# Antibody Fv edits against a cyanovirin-N domain

The binder covers a surface of strands and loops on a cyanovirin-N domain-containing protein from Eurotiales. The strands offer aromatic and aliphatic side chains, while the loops are rich in glycine and charged residues.

Target sequence: MSFHQSSEDIHIRQEDGSTMLLARVRNNAGQLIQRKIRLDDHIGNTDGWFIWGGNNFTRTARNIALEHTQYGPKLCADLEMRDGGSRGRQGVMLSDKIGNEDGHLRFLGP

Starting Fv: VH: QVQLQQSGGGSVKPGGSLKLSCSASGFNFYGPFMSWVRQTPEKRLEWVASMADEERIFYPDTVKGRFTISRDTVKNIVYLQMSSLRSEDTAMYYCVRDELFEDYWGQGTTVTVSS VL: DVLLTQTPLSLPVSLGEQASISCRSSQSLVNSNGKNSLEWYLQKPGQSPKLLIYKTSDRASGVPDRFSGSGSGTDFTLKISRVEAEDLGIYYCFQVVHLPYTFGGGTKLEIK

Co-folded model of the target and the binder:
């Protein structure tokens, strides 16, 4: 079960040069608890592509937004390439590697 | 304070093989773009491999098919597997982590290919 | 392949003088955002190379403002407004706009 199916009020916020994912996350007791996870600890930019297991994507990104799709929340940005160029708008599905463990947001590994 | 510590290298005859390692330490894991650059005895710099991820790996024709860049993201190690070595591969090999506005280079490791 | 031709090959200077190093590219170095992208590196004696300038004119972290880069298309210049002893070494230009990535041949900055 993807975290977005057991969470409400899913959004992102910029904090201290990083992008935070925030949500009210349902625990095993059915309670919604406000949680956040620092996406820059788990997502990077490699030559203009998002990469799970990397870090610090925010500093090299512009137009960072969250799109709510039928398959879950999609992190979108324009990512700077090694040469300073662009590959256009990039996206990564957060539920691919972010999970809900008894009301806690967790990175599931690359 | 990212540091890149290199190991491997040495002397081999033409046609031989070596595997170079580059270990990262510090608060940050290795960057989004890892490269190997070599410096010839004449002090010329040559790019030899880059890796954005396991599916996006780039080589110049001079080493394509003979050199393989790879990584172990759990141990934070980048490798350069070299085979079919030639005398023109003799150089100091550096691993490099690029962060657009700053870079991190290993200390270098020497590879000598001679009869 | 993109050929980067640096001139001069050796540049003797007195401390406090201005130094200027040229890098000419066989192909345009305009990237997909329409911006010129050339890098400059300094290798001090006994050290690994280190980034000075990226995206033609942006100084890397910790690089003093006496270093400036400029240029467009195929012609690029690195200037050092007042040379200090710590600036001595070999300067390389480098392009990552076209595969394979290529370095210039180097310019040795040394004291007269």
């Amino acid at each position: 079960m993807s975290f977005h199916q057991s969470s409400e009020d899913i959004h992102i916020r910029q904090e201290d040069g990083s992008t935070m994912l925030l949500a009210r996350v349902r625990n095993n007791a059915g309670q919604l608890i406000q949680r956040k996870i620092r996406l820059d600890d788990h997502i990077g930019n490699t030559d203009g592509w998002f990469i799970w297991g990397g870090n610090n994507f925010t500093r090299t990104a512009r137009n960072i937004a969250l799109e709510h799709t039928q398959y879950g929340p999609k992190l979108c940005a324009d990512l700077e390439m090694r040469d300073g160029g662009s590959r256009g708008r990039q996206g990564v599905m957060l539920s691919d590697k972010i999970g809900n463990e008894d009301g806690h947001l967790r990175f599931l590994g690359p | 304070q990212v540091q890149l510590q290199q190991s491997g290298g040495g002397s081999v005859k033409p046609g031989g093989s070596l595997k170079l390692s580059c270990s990262a330490s510090g608060f940050n894991f290795y960057g989004p773009f890892m490269s190997w650059v070599r410096q010839t005895p004449e002090k010329r710099l040559e790019w030899v491999a880059s890796m954005a991820d396991e599916e996006r790996i780039f080589y110049p024709d001079t080493v394509k098919g003979r050199f393989t860049i790879s990584r172990d993201t759990v141990k934070n190690i980048v490798y350069l597997q070299m085979s079919s070595l030639r005398s023109e591969d003799t150089a100091m090999y550096y691993c490099v982590r690029d962060e657009l506005f700053e870079d991190y280079w290993g200390q270098g490791t020497t590879v000598t290919v001679s009869s | 392949d993109v050929l980067l031709t640096q001139t001069p090959l050796s540049l003797p200077v007195s401390l406090g003088e201005q130094a200027s190093i040229s890098c000419r590219s066989s192909q345009s170095l305009v990237n997909s955002n329409g911006k010129n992208s050339l890098e400059w590196y300094l290798q001090k004696p006994g050290q690994s190379p280190k980034l000075l300038i990226y995206k033609t004119s942006d100084r890397a972290s910790g690089v003093p403002d006496r270093f400036s880069g400029s240029g467009s298309g195929t012609d690029f210049t690195l200037k050092i407004s007042r040379v200090e002893a710590e600036d001595l070494g070999i300067y390389y230009c480098f392009q990552v706009v076209h595969l394979p990535y290529t370095f210039g041949g180097g310019t040795k900055l040394e004291i007269k």

All structures and outcomes here are computed rather than measured, so real binding may differ. Numbering is sequential along each chain. Binder residues are marked VH or VL, and unmarked residues belong to the target. Each variant is built on and compared with the incumbent, the best design so far.

## VH A52Y and VL S32V

In the VH A52Y, VL S32V variant, the predicted hold on the target is far weaker. VH A52 lightly brushes T46, W49 and I51, and VL S32 hydrogen-bonds to the S86 backbone. Tyrosine may crowd the strands and valine lacks serine's hydroxyl, but the variant cannot be placed reliably and neither edit is isolated.

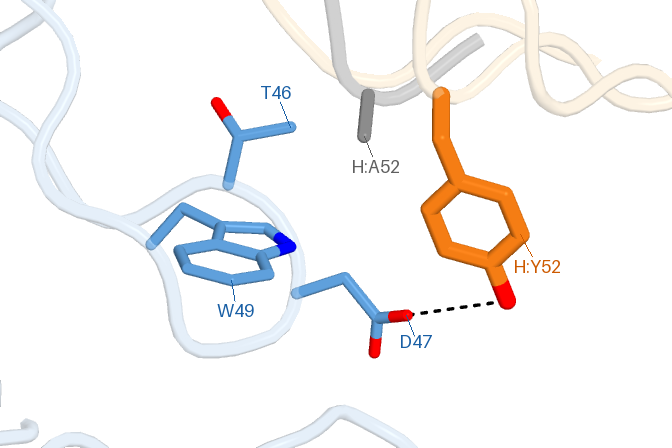
VH A52Y with T46, D47 and W49, showing the old side chain in gray, the new in orange and target residues in blue. In every panel, a dashed line is a polar contact in that particular model; the text goes by what most predictions agree on, which may be fewer bonds.

## VL N33R and VL E39L

With VL N33R and VL E39L, modelled binding rises. At VL 33, a hydrogen bond to the G84 backbone gives way to salt bridges with D78 and E80, despite the like charge of nearby R62. VL E39L removes a salt bridge to R82. Arginine's reach toward the acids plausibly helps, though either edit could contribute. Both carry forward.

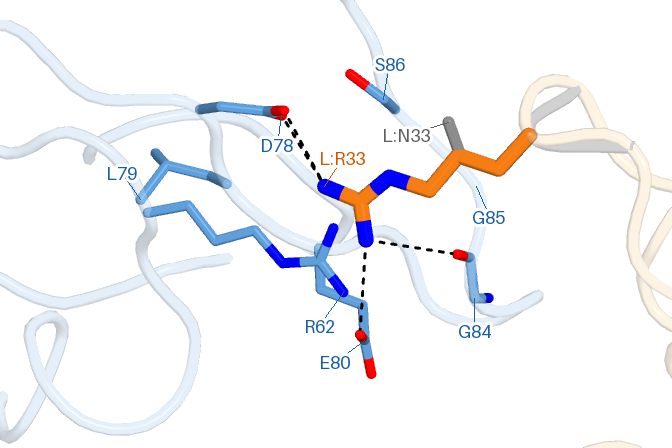
VL N33R with R62, D78 to E80 and G84 to S86.

## VH F33Y and VH D53T

Together, VH F33Y and VH D53T probably make no difference to predicted binding. Tyrosine rests against D47 and R82 as phenylalanine does, and threonine, like the aspartate it replaces, only grazes the target. The incumbent stays.

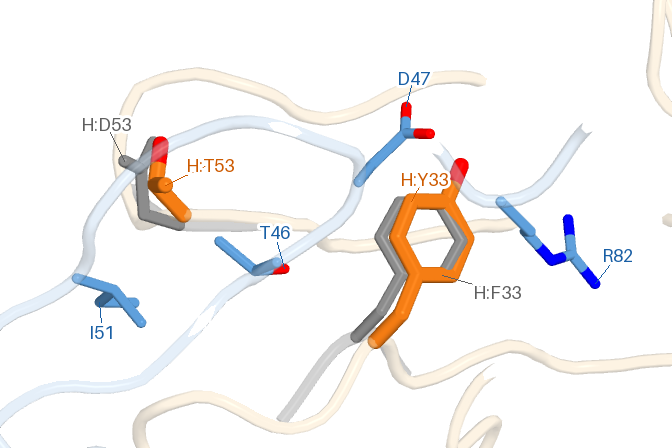
VH F33Y and VH D53T with T46, D47, I51 and R82.

## VH D53F

Between the incumbent and the VH D53F variant, the better predicted binder is the incumbent. The aspartate skims I51, whereas phenylalanine lies against W49. That added contact does not explain the decline.

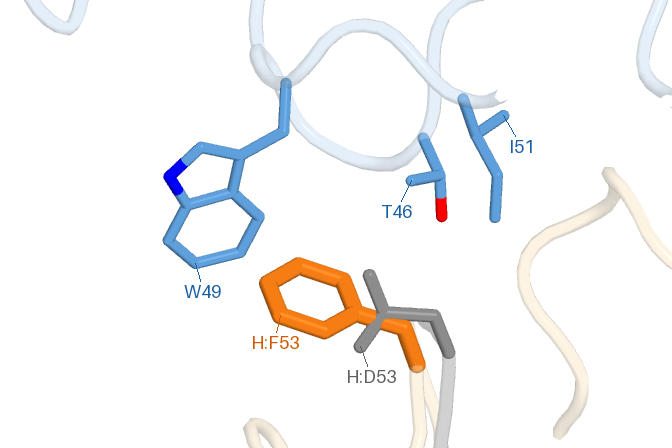
VH D53F with T46, W49 and I51.

## VH F33K and VH L100W

In the VH F33K, VH L100W variant, the computed hold is about the same. Lysine trades contact with R82 for a salt bridge to D47. Tryptophan keeps leucine's contacts and adds N45, while VH D103 pairs with R82. Gains and costs may cancel, and neither edit is kept.

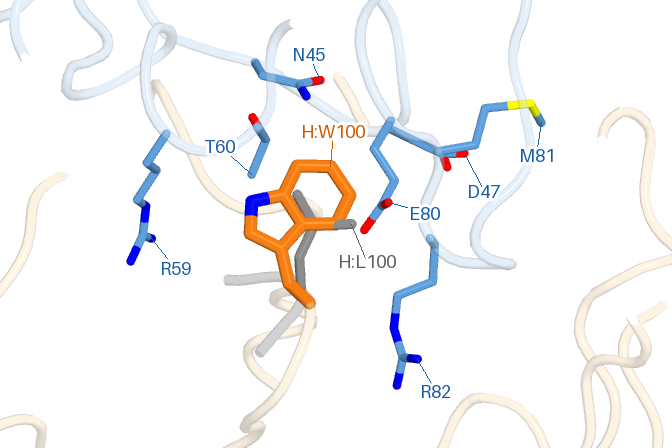
VH L100W with N45, D47, R59, T60 and E80 to R82.

## VL N31L

With VL N31L, modelled binding drops sharply. The asparagine hydrogen-bonds to the D83 backbone and sits against D83 and G85. Leucine is similar in size but cannot form that bond, which may be why no dependable bound arrangement emerges.

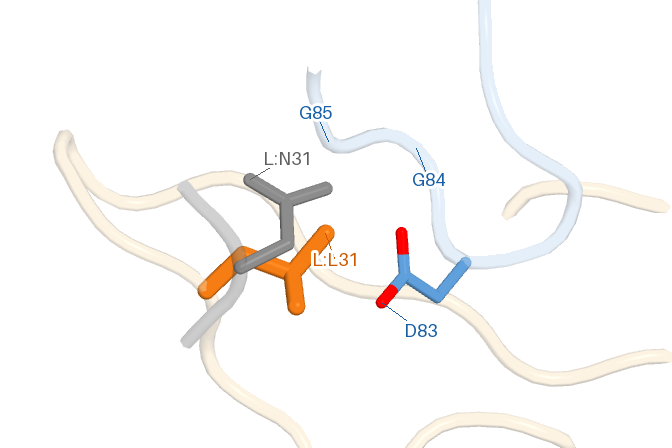
VL N31L with D83, G84 and G85.

## VH F33L

VH F33L is expected to improve binding. Leucine keeps the R82 contact and shifts from D47 to T46. Nearby, the VH G31 backbone hydrogen-bonds to T46, VH D53 settles against I51, and VH R56 bonds to the F50 backbone. The smaller hydrophobic side chain may seat VH better on the strands, outweighing the loss of VL N31's packing against D83 and VL R33's bridge to D78. This variant becomes the incumbent.

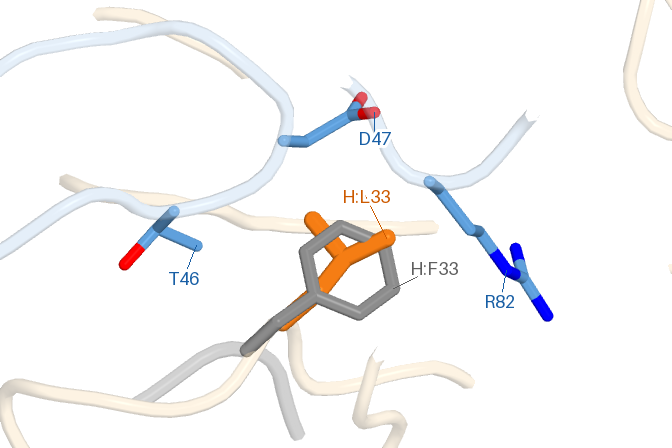
VH F33L with T46, D47 and R82.

## VH G31Y and VH F58I

Of the incumbent and the VH G31Y, VH F58I variant, the incumbent is predicted to bind better. Tyrosine loses glycine's backbone bond to T46 and scarcely reaches I51, while isoleucine gives up phenylalanine's contact with W49. The T46, I51 and F50 contacts of VH L33, VH D53 and VH R56 also disappear. Either edit could be responsible.

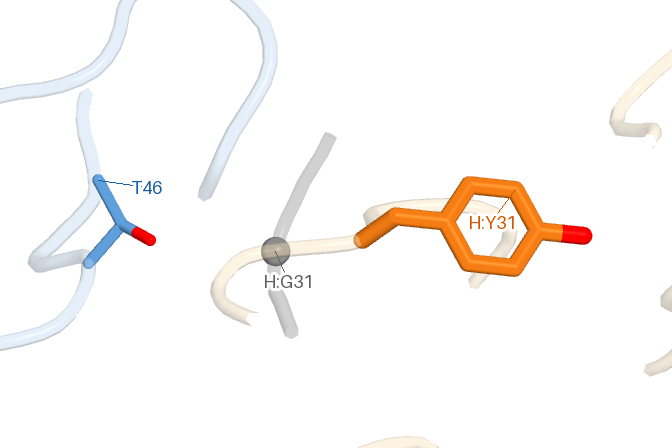
VH G31Y with T46.

## VH L100G

In the VH L100G variant, the predicted hold is essentially unchanged. Leucine leans on T60 and glycine makes no lasting contact, suggesting that this side chain contributes little. The incumbent keeps its leucine.

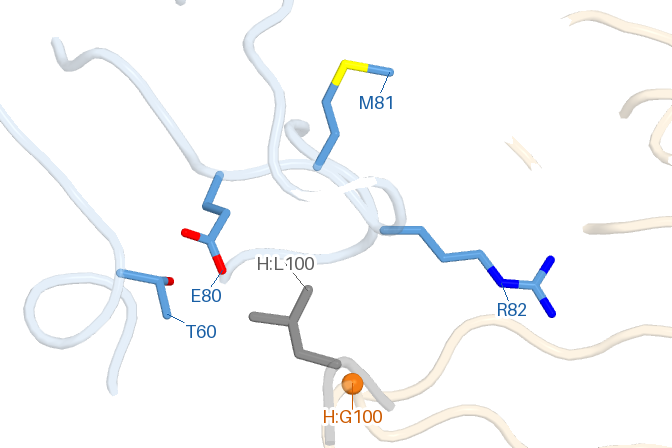
VH L100G with T60, E80, M81 and R82.

## VH D53E

With VH D53E, computed binding drops. Glutamate preserves the charge and the I51 contact, but VH G31 and VH L33 lose T46, and VH R56 loses its bond to F50. The extra length may nudge VH off the strands, so size could also underlie the phenylalanine result here.

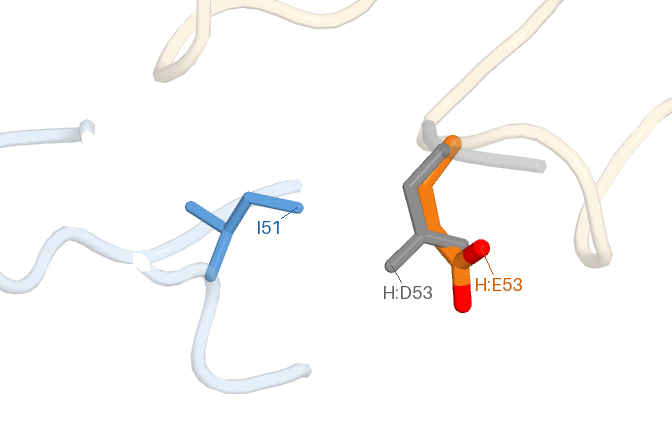
VH D53E with I51.

## VH N28T and VL R33N

VH N28T with VL R33N is expected to impair binding. Threonine loses asparagine's hydrogen bond to the G53 backbone. The VL reversion restores the G84 backbone bond but gives up the E80 salt bridge and contact with R62 and S86. The two effects cannot be separated.

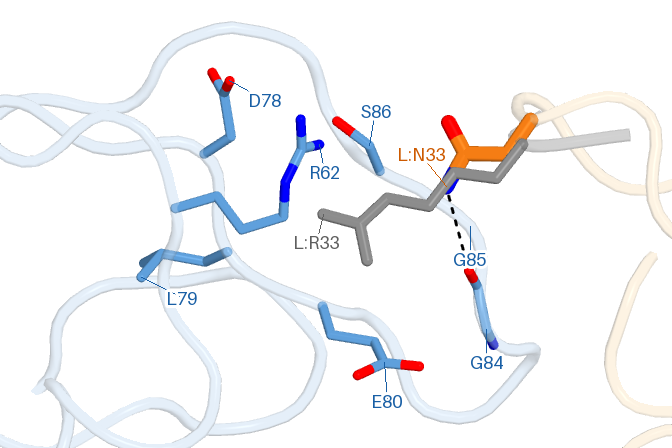
VL R33N with R62, D78 to E80 and G84 to S86.

## VH L100N and VL N31G

Between the incumbent and the VH L100N, VL N31G variant, predictions favor the incumbent by far. VH 100 loses T60, VL 31 loses its D83 backbone bond and G85 contact, and VL R33 parts from E80. Since glycine is tolerated at VH 100, the VL edit is the likelier cause.

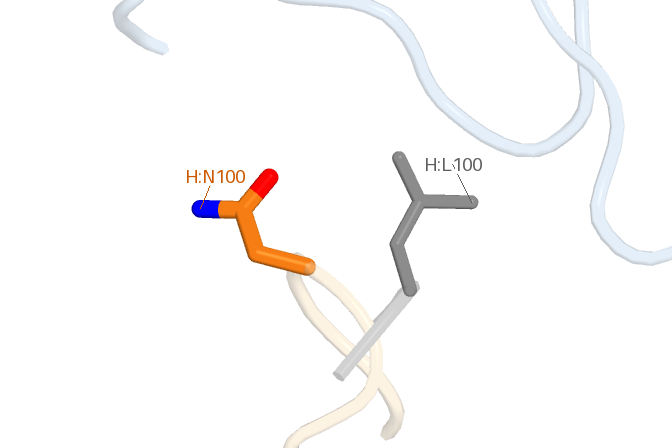
VH L100N, with the old binder laid onto the new pose and no target residue close enough to draw.

## VH L100S and VL V97A

In the VH L100S, VL V97A variant, the modelled hold is far weaker. The original side chains touch T60 and D83 respectively, and the variant yields no trustworthy complex. The tolerance of glycine at VH 100 casts suspicion on trimming VL V97, though serine or the combination could be at fault.

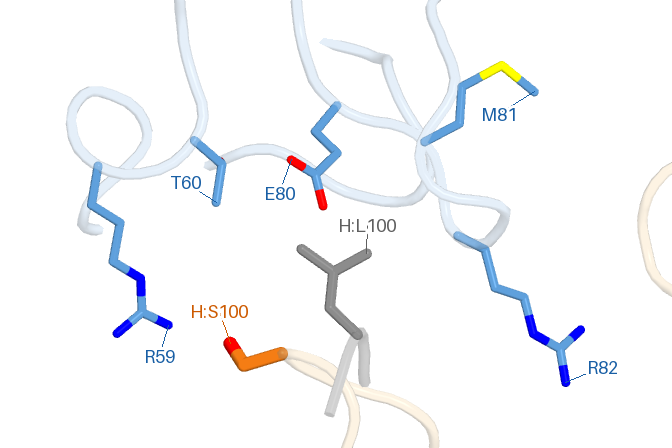
VH L100S, laid onto the earlier design's pose, with R59, T60 and E80 to R82.

## VH R56S

With VH R56S, predicted binding falls steeply. Arginine lies against W49 and hydrogen-bonds to the F50 backbone, and serine appears too short for either role. Neighboring VH contacts with T46 and I51 also go. VL R33 gains a bridge to D78 and VL K55 meets G84, without making up the difference.

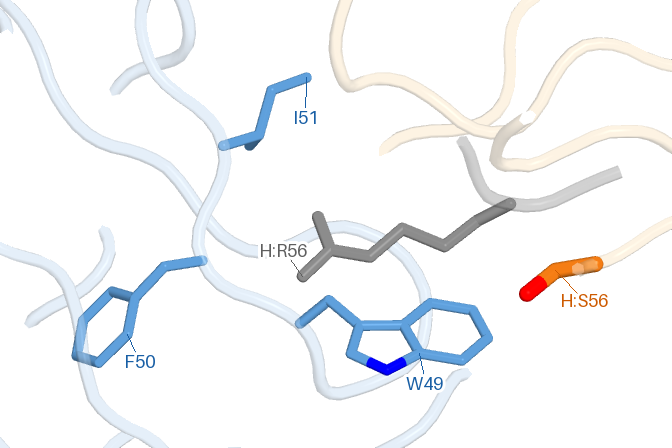
VH R56S with W49, F50 and I51.

## VH P32G and VH D103E

VH P32G with VH D103E is expected to improve binding. Where proline only brushes T46, glycine takes over the backbone hydrogen bond from VH G31, perhaps through added flexibility. The longer glutamate forms a salt bridge with R82, where aspartate has no stable contact. VH F101 gains contact with E80 as VL R33 loses its bridge there. Neither edit is isolated, and both carry forward.

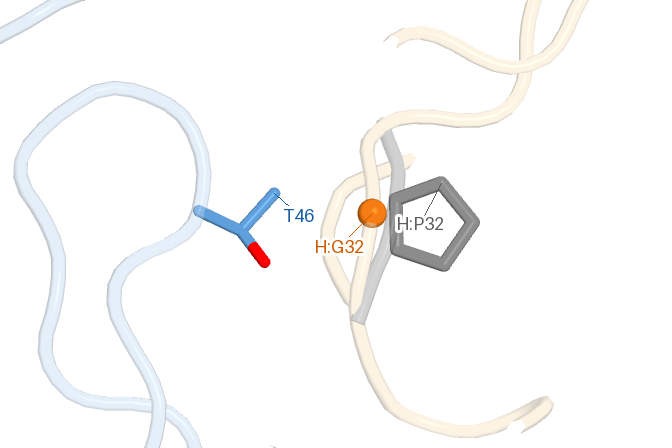
VH P32G with T46.

## The resulting design

The best design combines VH P32G, VH F33L, VH D103E, VL N33R and VL E39L. It is predicted to bind far better than the start, with a confidently modelled interface.

Final Fv: VH: QVQLQQSGGGSVKPGGSLKLSCSASGFNFYGGLMSWVRQTPEKRLEWVASMADEERIFYPDTVKGRFTISRDTVKNIVYLQMSSLRSEDTAMYYCVRDELFEEYWGQGTTVTVSS VL: DVLLTQTPLSLPVSLGEQASISCRSSQSLVNSRGKNSLLWYLQKPGQSPKLLIYKTSDRASGVPDRFSGSGSGTDFTLKISRVEAEDLGIYYCFQVVHLPYTFGGGTKLEIK

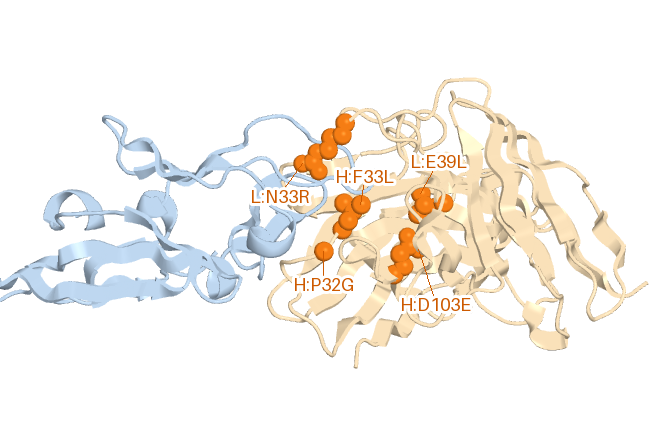
The whole final complex, with the target pale blue, the binder pale orange and side chains that differ from the start as orange spheres.

## What this target wants

Along the strands, the predictions favor arginine at VH 56 against W49 and F50, leucine at VH 33 against T46, and a short side chain at VH 53 beside I51. Paired edits suggest, less firmly, small residues at VH 31, VH 32 and VH 52, and an aromatic ring at VH 58.

On the loops, they favor asparagine at VL 31 for the D83 backbone. The preferred designs also match charges, with VH D98 and VH E103 at R82, VL R33 near D78, and VL K55 at E80.

The predictions argue against lengthening VH 53, shortening VH 56, removing the VL 31 amide and, tentatively, trimming VL 97. Added contact alone, as with tryptophan at VH 100, does not ensure better computed binding.